# A nanobody against a bacterial anti-sigma factor antagonist

The starting design is a nanobody that sits across helices and neighbouring loops of a bacterial anti-sigma factor antagonist. All structures here are computed, and every verdict on binding is a prediction from a modelled interface, not a measurement.

Target: MALTSSTREKNGVFIVDLNGRIALGDGSAELRDAIKNAVAAGHQKVLLNLAGVSYIDSSGIGELVSGFTSARTRGADVKLCNVTNRVNDLLLVTKLYTVFDIKDTEDAGVGAF

Starting binder: EVQLLESGGGEVQPGGSLRLSCAASGFTFSTHLMSWYRQAPGKQREWVSTIFAGGDTLYAESVKGRFTISRDNAKNTLYLQMSSLRAEDTAVYYCATLTDRDSGGRRGPGLYWGQGTLVTVKP

Predicted structure:
């Protein structure tokens, strides 16, 4: 199942709704492009909505880190919301939850900027 | 079968340096993130550093500026260069990766690590 994305704005926050899988050869490049394109378009407050993301692997986690790091060097912030139980478990076991700003809901994510 | 074999540990004086190595097999090394963790006596396991397939690196605040993570994809080897070592760096150091190689994707990715290598920084 390929990764799909859609975009919208809410209260000055650019929201990227992601659906599907984020894995090597199956969504990782699409995630990279979604973050890159949002920042290149000048958005400084980017919220990734992961409610529809059922699977992520090592490559996908790497793209989240790379996107976060790259955005910060350009003066933009990337936050996550609606992390599924599966994705949350991976962030916990890898101890990478301390790297990302993750909110339970979209409203909490929008409000955190 | 995922295998991670750490080496390079030993005793060192405060302020000294060590280089840890981790030989990896059983998965496609070049496409996987690799991490170092450590566990001091009586403490919980602590994340130290991660290097991603694309080369990005992250460090725990306690080691930032003193430790350097690197990888050699041609040799399937992960490294940790440690410098300015302190007594509080004494721990068993573990090489780790996130993969679903052994689960065939059925249970999803899990964290795998080796047996560790002991680093002792003398008081």
């Amino acid at each position: 199942m390929a990764l799909t994305s859609s975009t919208r704005e809410k209260n000055g926050v650019f929201i990227v709704d992601l659906n599907g899988r984020i894995a090597l050869g199956d969504g990782s490049a699409e995630l990279r492009d979604a973050i890159k394109n949002a920042v290149a378009a000048g958005h400084q407050k980017v919220l990734l909505n992961l409610a529809g993301v059922s699977y992520i692997d090592s490559s996908g986690i790497g793209e989240l880190v790379s996107g976060f790091t790259s955005a910060r060097t350009r003066g933009a912030d990337v936050k996550l919301c609606n992390v599924t139980n599966r994705v949350n478990d991976l962030l916990l076991v890898t101890k990478l939850y301390t790297v990302f700003d993750i909110k339970d809901t979209e409203d909490a994510g929008v409000g955190a900027f | 079968e995922v295998q991670l074999l750490e080496s390079g540990g030993g005793e060192v004086q405060p302020g000294g340096s060590l280089r840890l190595s981790c030989a990896a097999s059983g998965f496609t090394f070049s496409t996987h993130l690799m991490s170092w963790y450590r566990q001091a006596p009586g403490k919980q396991r602590e994340w130290v550093s991660t290097i991603f397939a694309g080369g990005d690196t992250l460090y725990a605040e306690s080691v930032k500026g003193r430790f350097t993570i690197s990888r050699d994809n041609a040799k399937n080897t992960l490294y940790l260069q440690m410098s300015s070592l302190r007594a509080e760096d004494t721990a068993v150091y573990y090489c780790a990766t996130l993969t679903d190689r052994d689960s065939g994707g059925r249970r999803g990715p899990g964290l795998y690590w080796g047996q560790g290598t002991l680093v002792t920084v003398k008081p």

Numbering runs sequentially along each chain, without an antibody scheme. CDR1 meets target L24, S58 and I61. In CDR2, binder F52 lies against target I61, G62, V65 and L96, while framework residues Y37 and W47 reach target T94 and K95. CDR3 spans from target loop residues Y55 and D57 to the helix carrying R86, L90 and T94.

Each trial modifies the incumbent, the best design so far. Substitutions always refer to the binder.

## Trial 1: D100→L/R107→K/P109→V

In CDR3, D100 hydrogen-bonds to target Y55, R107 makes a backbone hydrogen bond to target R86, and P109 rests on target Y55, D57 and L90. Computed binding goes down sharply. The variant has no reliable pose, and no single substitution can be blamed.

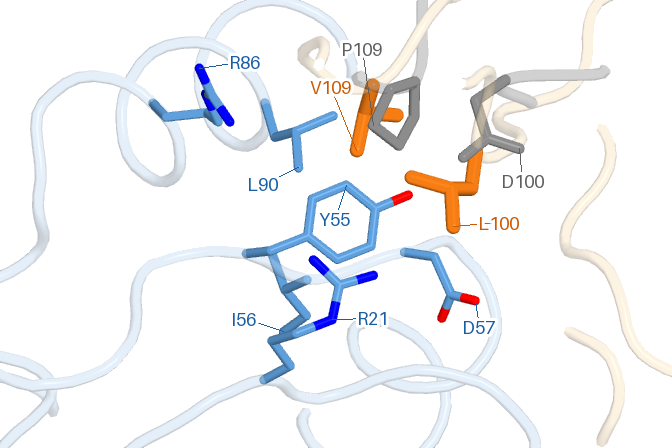
P109→V and D100→L, with old side chains gray, new ones orange, and target R21, Y55, I56, D57, R86 and L90 blue. These views use one predicted model apiece and draw its polar contacts as dashes; the discussion ignores those that don't recur across predictions.

## Trial 2: D100→Y

Only the aspartate bonded to target Y55 changes. The variant badly underperforms the starting design in silico and cannot be placed with confidence. Losing that bond, adding bulk, or both may be responsible.

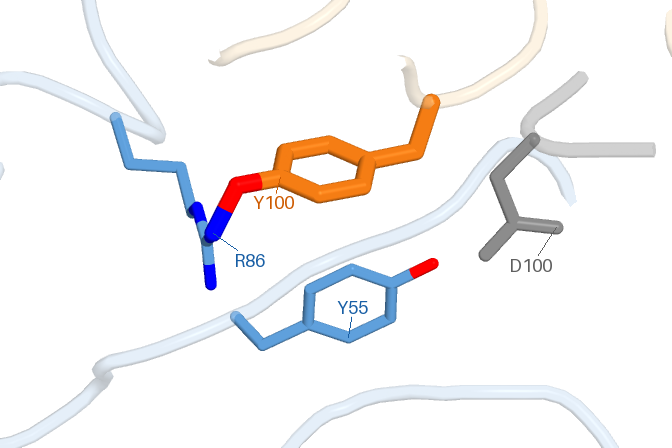
D100→Y with target Y55 and R86.

## Trial 3: P109→R

Arginine replaces the proline lying against target Y55, D57 and L90. The modelled interaction gets much weaker, leaving no dependable pose. Proline may help shape the loop, and a positive charge probably sits poorly near target R86.

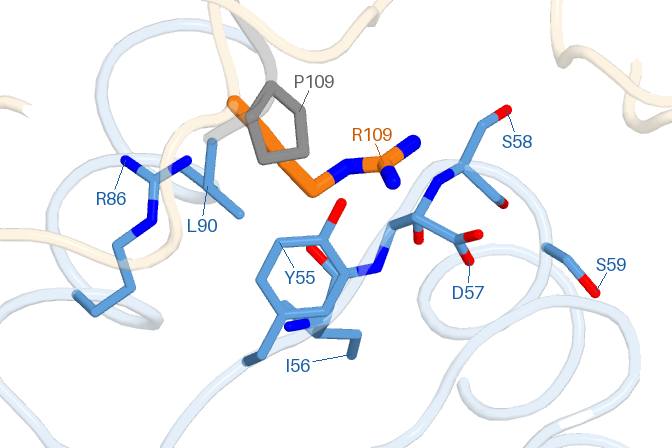
P109→R laid onto the earlier pose, with target Y55, I56, D57, S58, S59, R86 and L90.

## Trial 4: F52→H/D100→F/P109→E

F52 covers the hydrophobic patch around target V65, while D100 and P109 both meet target Y55. Computed binding is essentially unchanged, so the starting design remains the incumbent.

H52 lies along target G62, E63 and S66, hydrogen-bonding to E63 and the G62 backbone. F100 contacts target D57, and E109 forms a salt bridge with target R86. Binder W47 and L58 gain hydrophobic contacts, while L98 loses target T94. Gains such as the salt bridge may offset the losses.

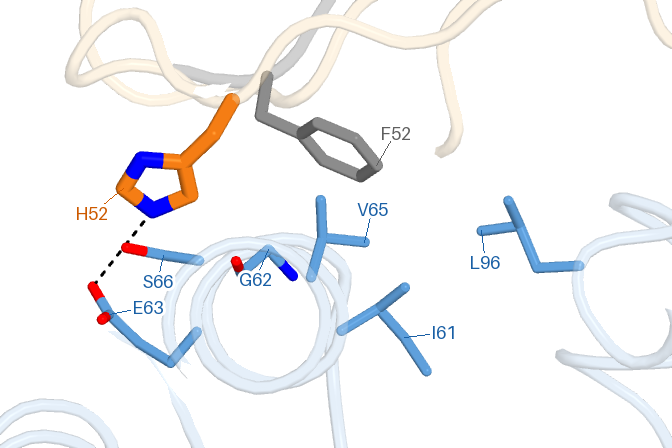
F52→H with target I61, G62, E63, V65, S66 and L96.

## Trial 5: L58→D/G108→R/P109→N

CDR2's L58 touches target V65 and V99, G108 grazes target Y55 and R86, and P109 covers target Y55, D57 and L90. Predicted binding falls steeply, and the pose is uncertain. Placing a charge against valines is one plausible cost among the combined changes.

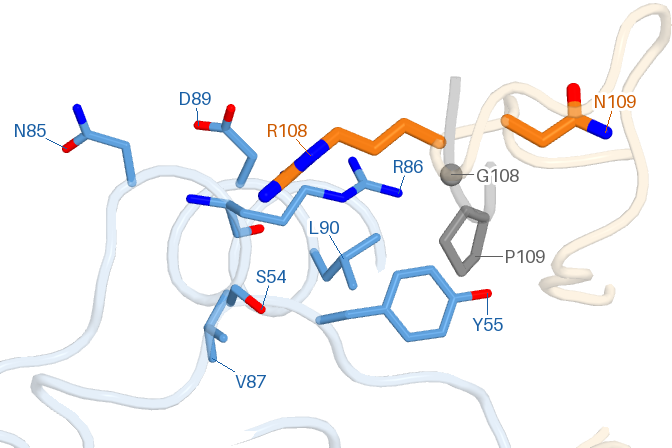
P109→N and G108→R laid onto the earlier pose, with target S54, Y55, N85, R86, V87, D89 and L90.

## Trial 6: R107→E/G108→W/L111→F

R107 has its backbone bond to target R86, whereas G108 only skims target Y55 and R86, and L111 hardly reaches target V93. The modelled interaction gets stronger, and this variant becomes the incumbent.

W108 lies against target Y55, R86 and V87, F111 meets target T94, and binder L98 gains target L90. E107 merely brushes target R21 and Y55, and binder D100 loses its hydrogen bond. The aromatic rings probably fill underused space, though their contributions are not isolated.

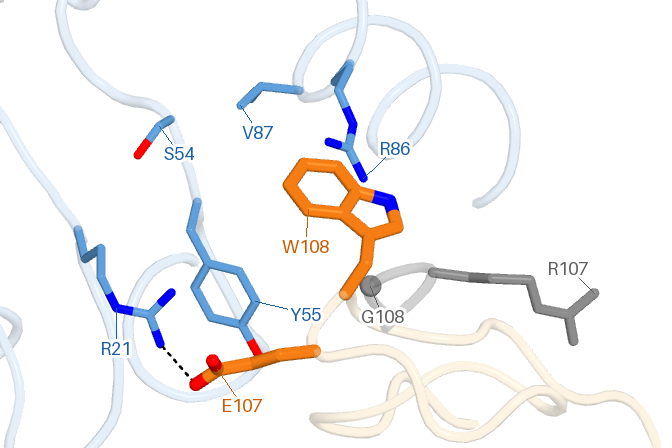
G108→W and R107→E with target R21, S54, Y55, R86 and V87.

## Trial 7: E107→R

The glutamate, in marginal contact with target R21 and Y55, reverts to arginine. Computed binding goes up greatly, giving a new incumbent that keeps W108 and F111.

R107 makes a backbone hydrogen bond to target Y55, and D100 regains its bond to that tyrosine. Binder G105 gains a backbone bond to target R21, and Y37 bonds to the backbone of target V93. Arginine seems to organize the wider loop, so the preceding gain likely came despite the glutamate.

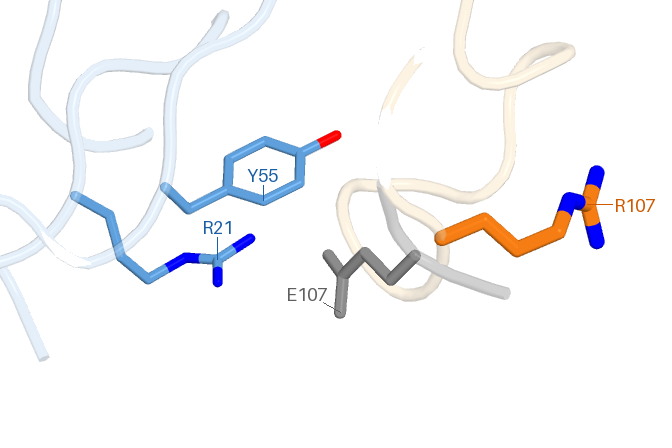
E107→R with target R21 and Y55.

## Trial 8: H32→Y/W108→N/F111→W

CDR1's H32 touches target S58, W108 covers target S54, Y55, R86 and L90, and F111 sits on target V93 and T94. In silico, the combination underperforms by a wide margin and yields no trustworthy pose. Losing the broad ring at 108 is a likely cost, although either enlarged residue could also crowd the interface.

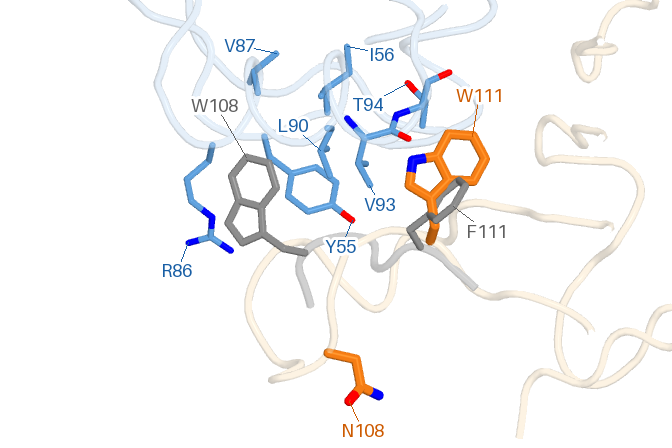
W108→N and F111→W laid onto the earlier pose, with target Y55, I56, R86, V87, L90, V93 and T94.

## Trial 9: W108→E

Glutamate replaces the tryptophan bridging the target's Y55 loop and R86 helix. The modelled interaction is far weaker, with no clear placement. Although target R86 offers an opposite charge, this site appears to need a large packing surface.

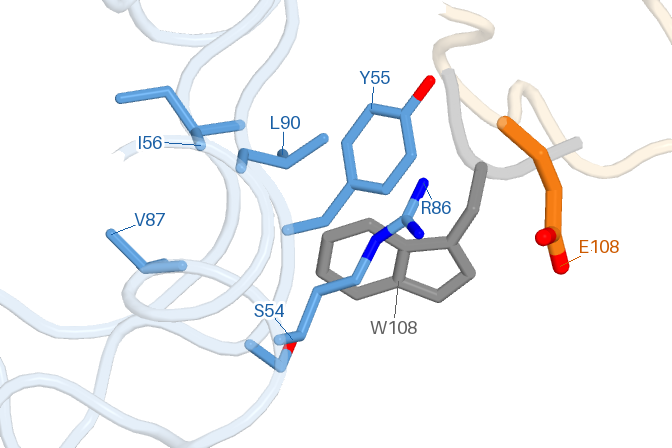
W108→E with target S54, Y55, I56, R86, V87 and L90.

## Trial 10: P109→Y

The proline on target Y55, D57 and L90 becomes tyrosine. A large drop in computed binding follows, and the pose is unresolved. The aromatic ring may fit poorly, offering neither proline's backbone constraint nor glutamate's pairing with target R86.

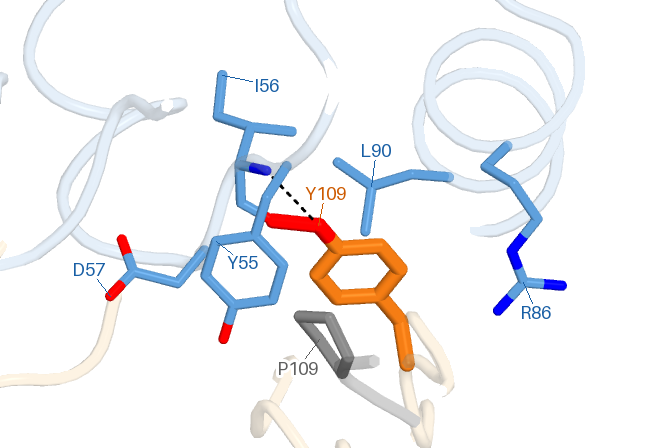
P109→Y with target Y55, I56, D57, R86 and L90.

## Trial 11: T31→L/L58→F/R107→Y

In the incumbent, CDR1's T31 touches target L24, L58 touches target V99, and R107 has its backbone bond to target Y55. This variant heavily underperforms in silico. No reliable contacts are available to explain why, though removing R107 is a suspect given trial 7.

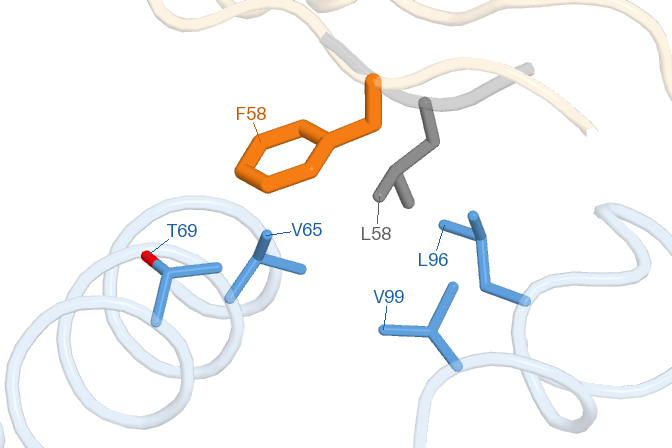
L58→F with target V65, T69, L96 and V99.

## Trial 12: F111→R

F111 rests against target V93 and T94. With arginine there, the modelled interaction weakens greatly and no convincing pose emerges. This end of the helix probably prefers a nonpolar partner, such as phenylalanine or the original leucine.

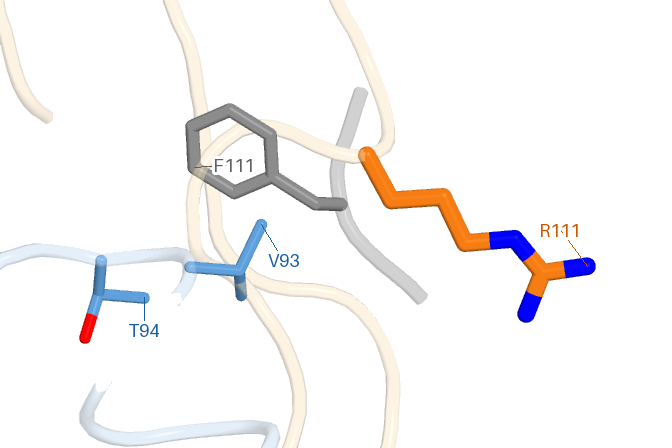
F111→R laid onto the earlier pose, with target V93 and T94.

## Trial 13: G105→Q

G105 in CDR3 provides a backbone hydrogen bond to target R21. Computed binding goes down with the substitution. Q105 keeps no consistent target contact, suggesting that glycine permits a loop shape that glutamine disfavors.

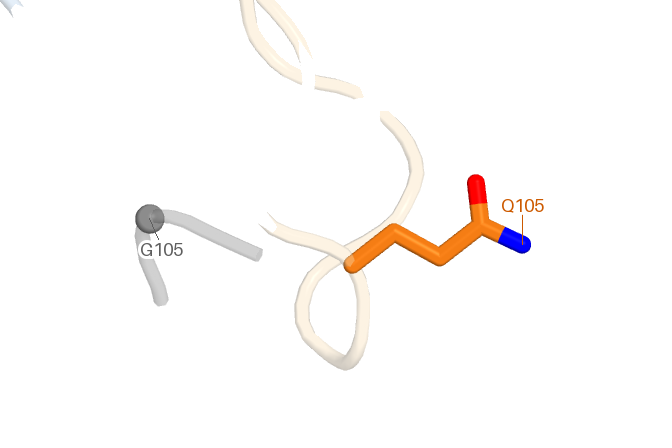
G105→Q, with the old binder laid onto the new pose and no target residue close enough to draw.

## Trial 14: L98→F

L98, near the start of CDR3, contacts target L90 and T94. The modelled interaction becomes much weaker. Yet F98 keeps both partners and adds target D57, S58 and I61, so the contacts do not explain the loss. Crowding is one possibility.

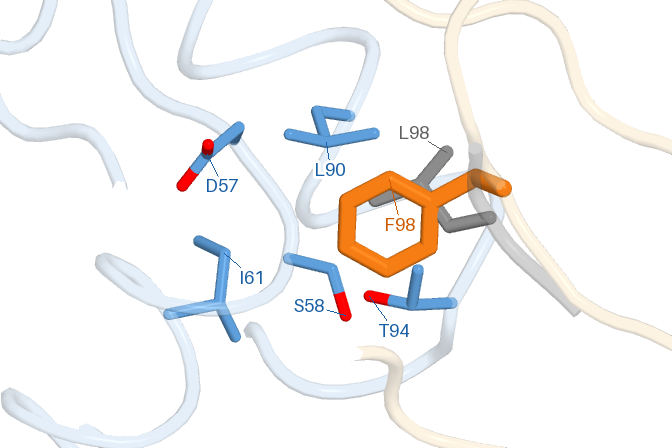
L98→F with target D57, S58, I61, L90 and T94.

## Trial 15: D100→S

A smaller, neutral side chain replaces the aspartate bonded to target Y55. Computed binding drops a long way. S100 scarcely reaches the tyrosine, while binder H32 loses target S58 and binder L58 loses target V99. Aspartate may help seat the whole binder, though trial 4 suggests that other changes can compensate for its absence.

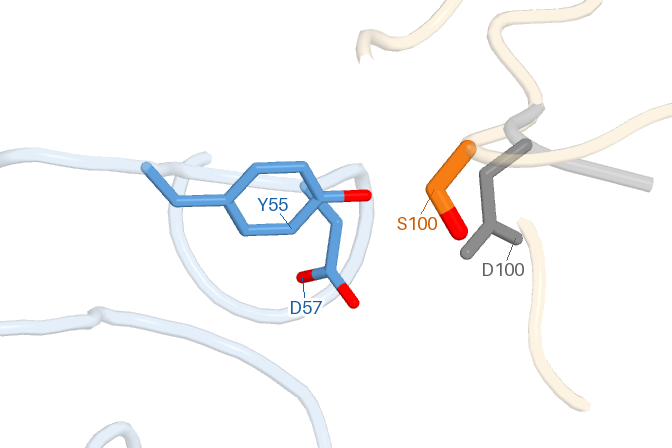
D100→S with target Y55 and D57.

## Trial 16: H32→N

H32 lies against target S58, at the start of a helix. The asparagine variant outperforms the incumbent in silico and takes its place. N32 keeps that contact, while binder L33 loses its packing against target S58 and I61, and L98 loses target L90. These contacts do not account for the gain, but a smaller polar residue may fit more comfortably.

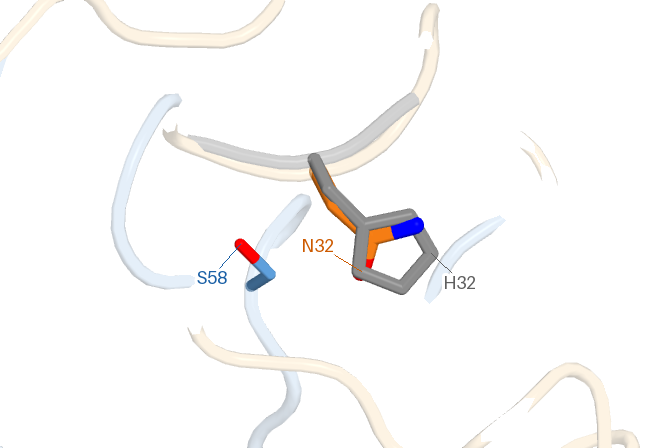
H32→N with target S58.

## Trial 17: T50→Y

T50 in CDR2 has no lasting contact with the target. The modelled interaction stays about level, and the substitution is not carried forward. Y50 hydrogen-bonds to the backbone of target T94 and touches target L96. Binder L33 also regains target I61, and D56 bonds to target S66. Why these additions bring no net benefit is unclear.

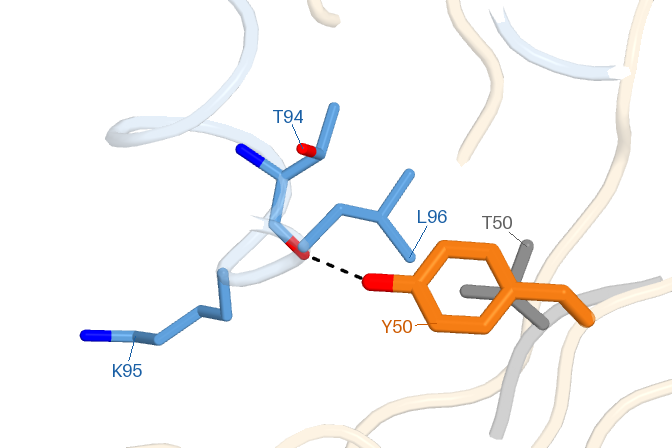
T50→Y with target T94, K95 and L96.

## Trial 18: D56→K

In the incumbent, CDR2's D56 sits against target V65 and S66 and hydrogen-bonds to target T69. Reversing its charge lowers computed binding. K56 still bonds to T69 but leaves the other partners, while binder L33 regains packing against target S58. The shorter aspartate probably fits this helix face more closely.

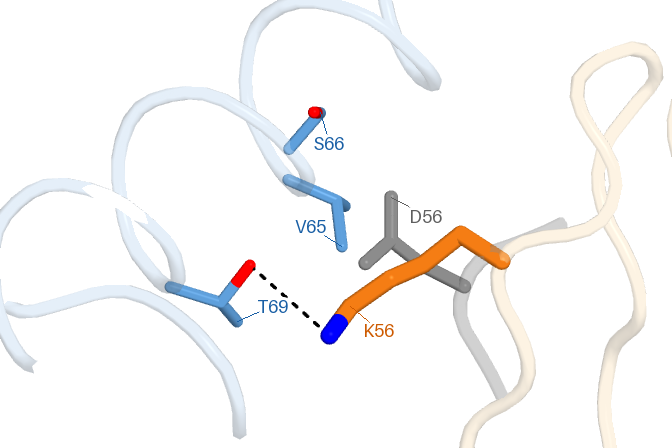
D56→K with target V65, S66 and T69.

## Trial 19: N32→R

Arginine replaces the asparagine beside target S58. The result underperforms severely in silico and lacks a credible pose. A long, charged side chain may not fit here, consistent with asparagine's advantage over histidine.

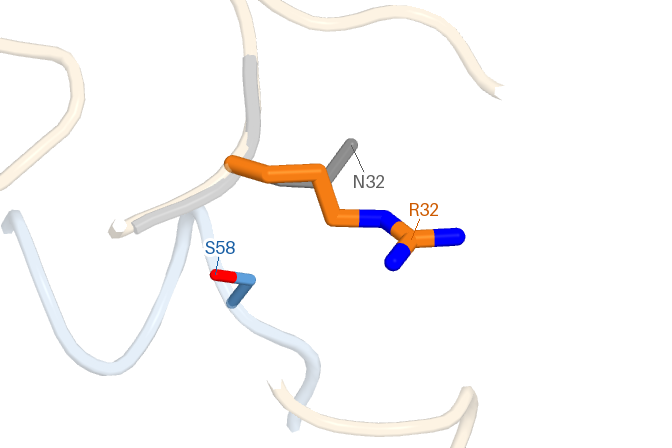
N32→R laid onto the earlier pose, with target S58.

## The final design

The best design comes from trial 16 and carries H32→N/G108→W/L111→F relative to the start. Its predicted binding is far stronger, and its interface is modelled with confidence.

Final binder: EVQLLESGGGEVQPGGSLRLSCAASGFTFSTNLMSWYRQAPGKQREWVSTIFAGGDTLYAESVKGRFTISRDNAKNTLYLQMSSLRAEDTAVYYCATLTDRDSGGRRWPGFYWGQGTLVTVKP

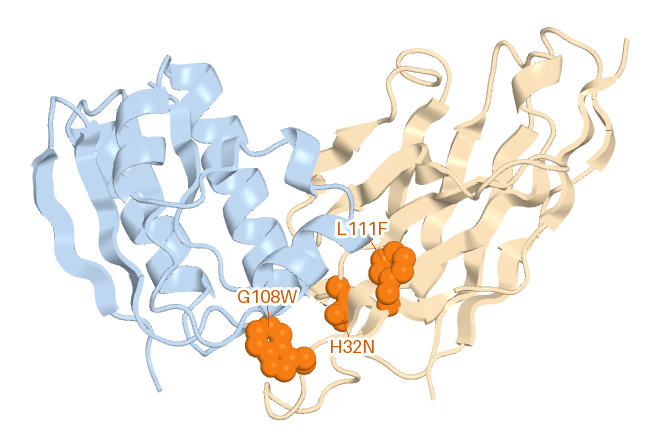
The final complex, with the target pale blue, the binder pale orange, and side chains that differ from the start as orange spheres.

## What this target wants

The predictions favor a CDR3 that combines packing and hydrogen bonds around target Y55. That means a broad aromatic at binder position 108, reaching across to target R86, V87 and L90, with compact proline at 109. They also favor aspartate at 100 and arginine at 107 for bonds to target Y55, and glycine at 105 for the backbone bond to target R21. Near target V93 and T94, nonpolar binder F111 and L98 suit the surface.

Elsewhere, the models prefer short polar side chains: N32 against target S58, and D56 against target V65, S66 and T69. Binder F52 and L58 cover the hydrophobic patch formed by target I61, V65, L96 and V99, though neither is tested alone.

The predictions argue against arginine at 32, 109 or 111, glutamate at 107 or 108, lysine at 56, glutamine at 105, serine at 100, and lone aromatic substitutions at 98, 100 or 109. Extra contacts by themselves are a poor guide to stronger predicted binding.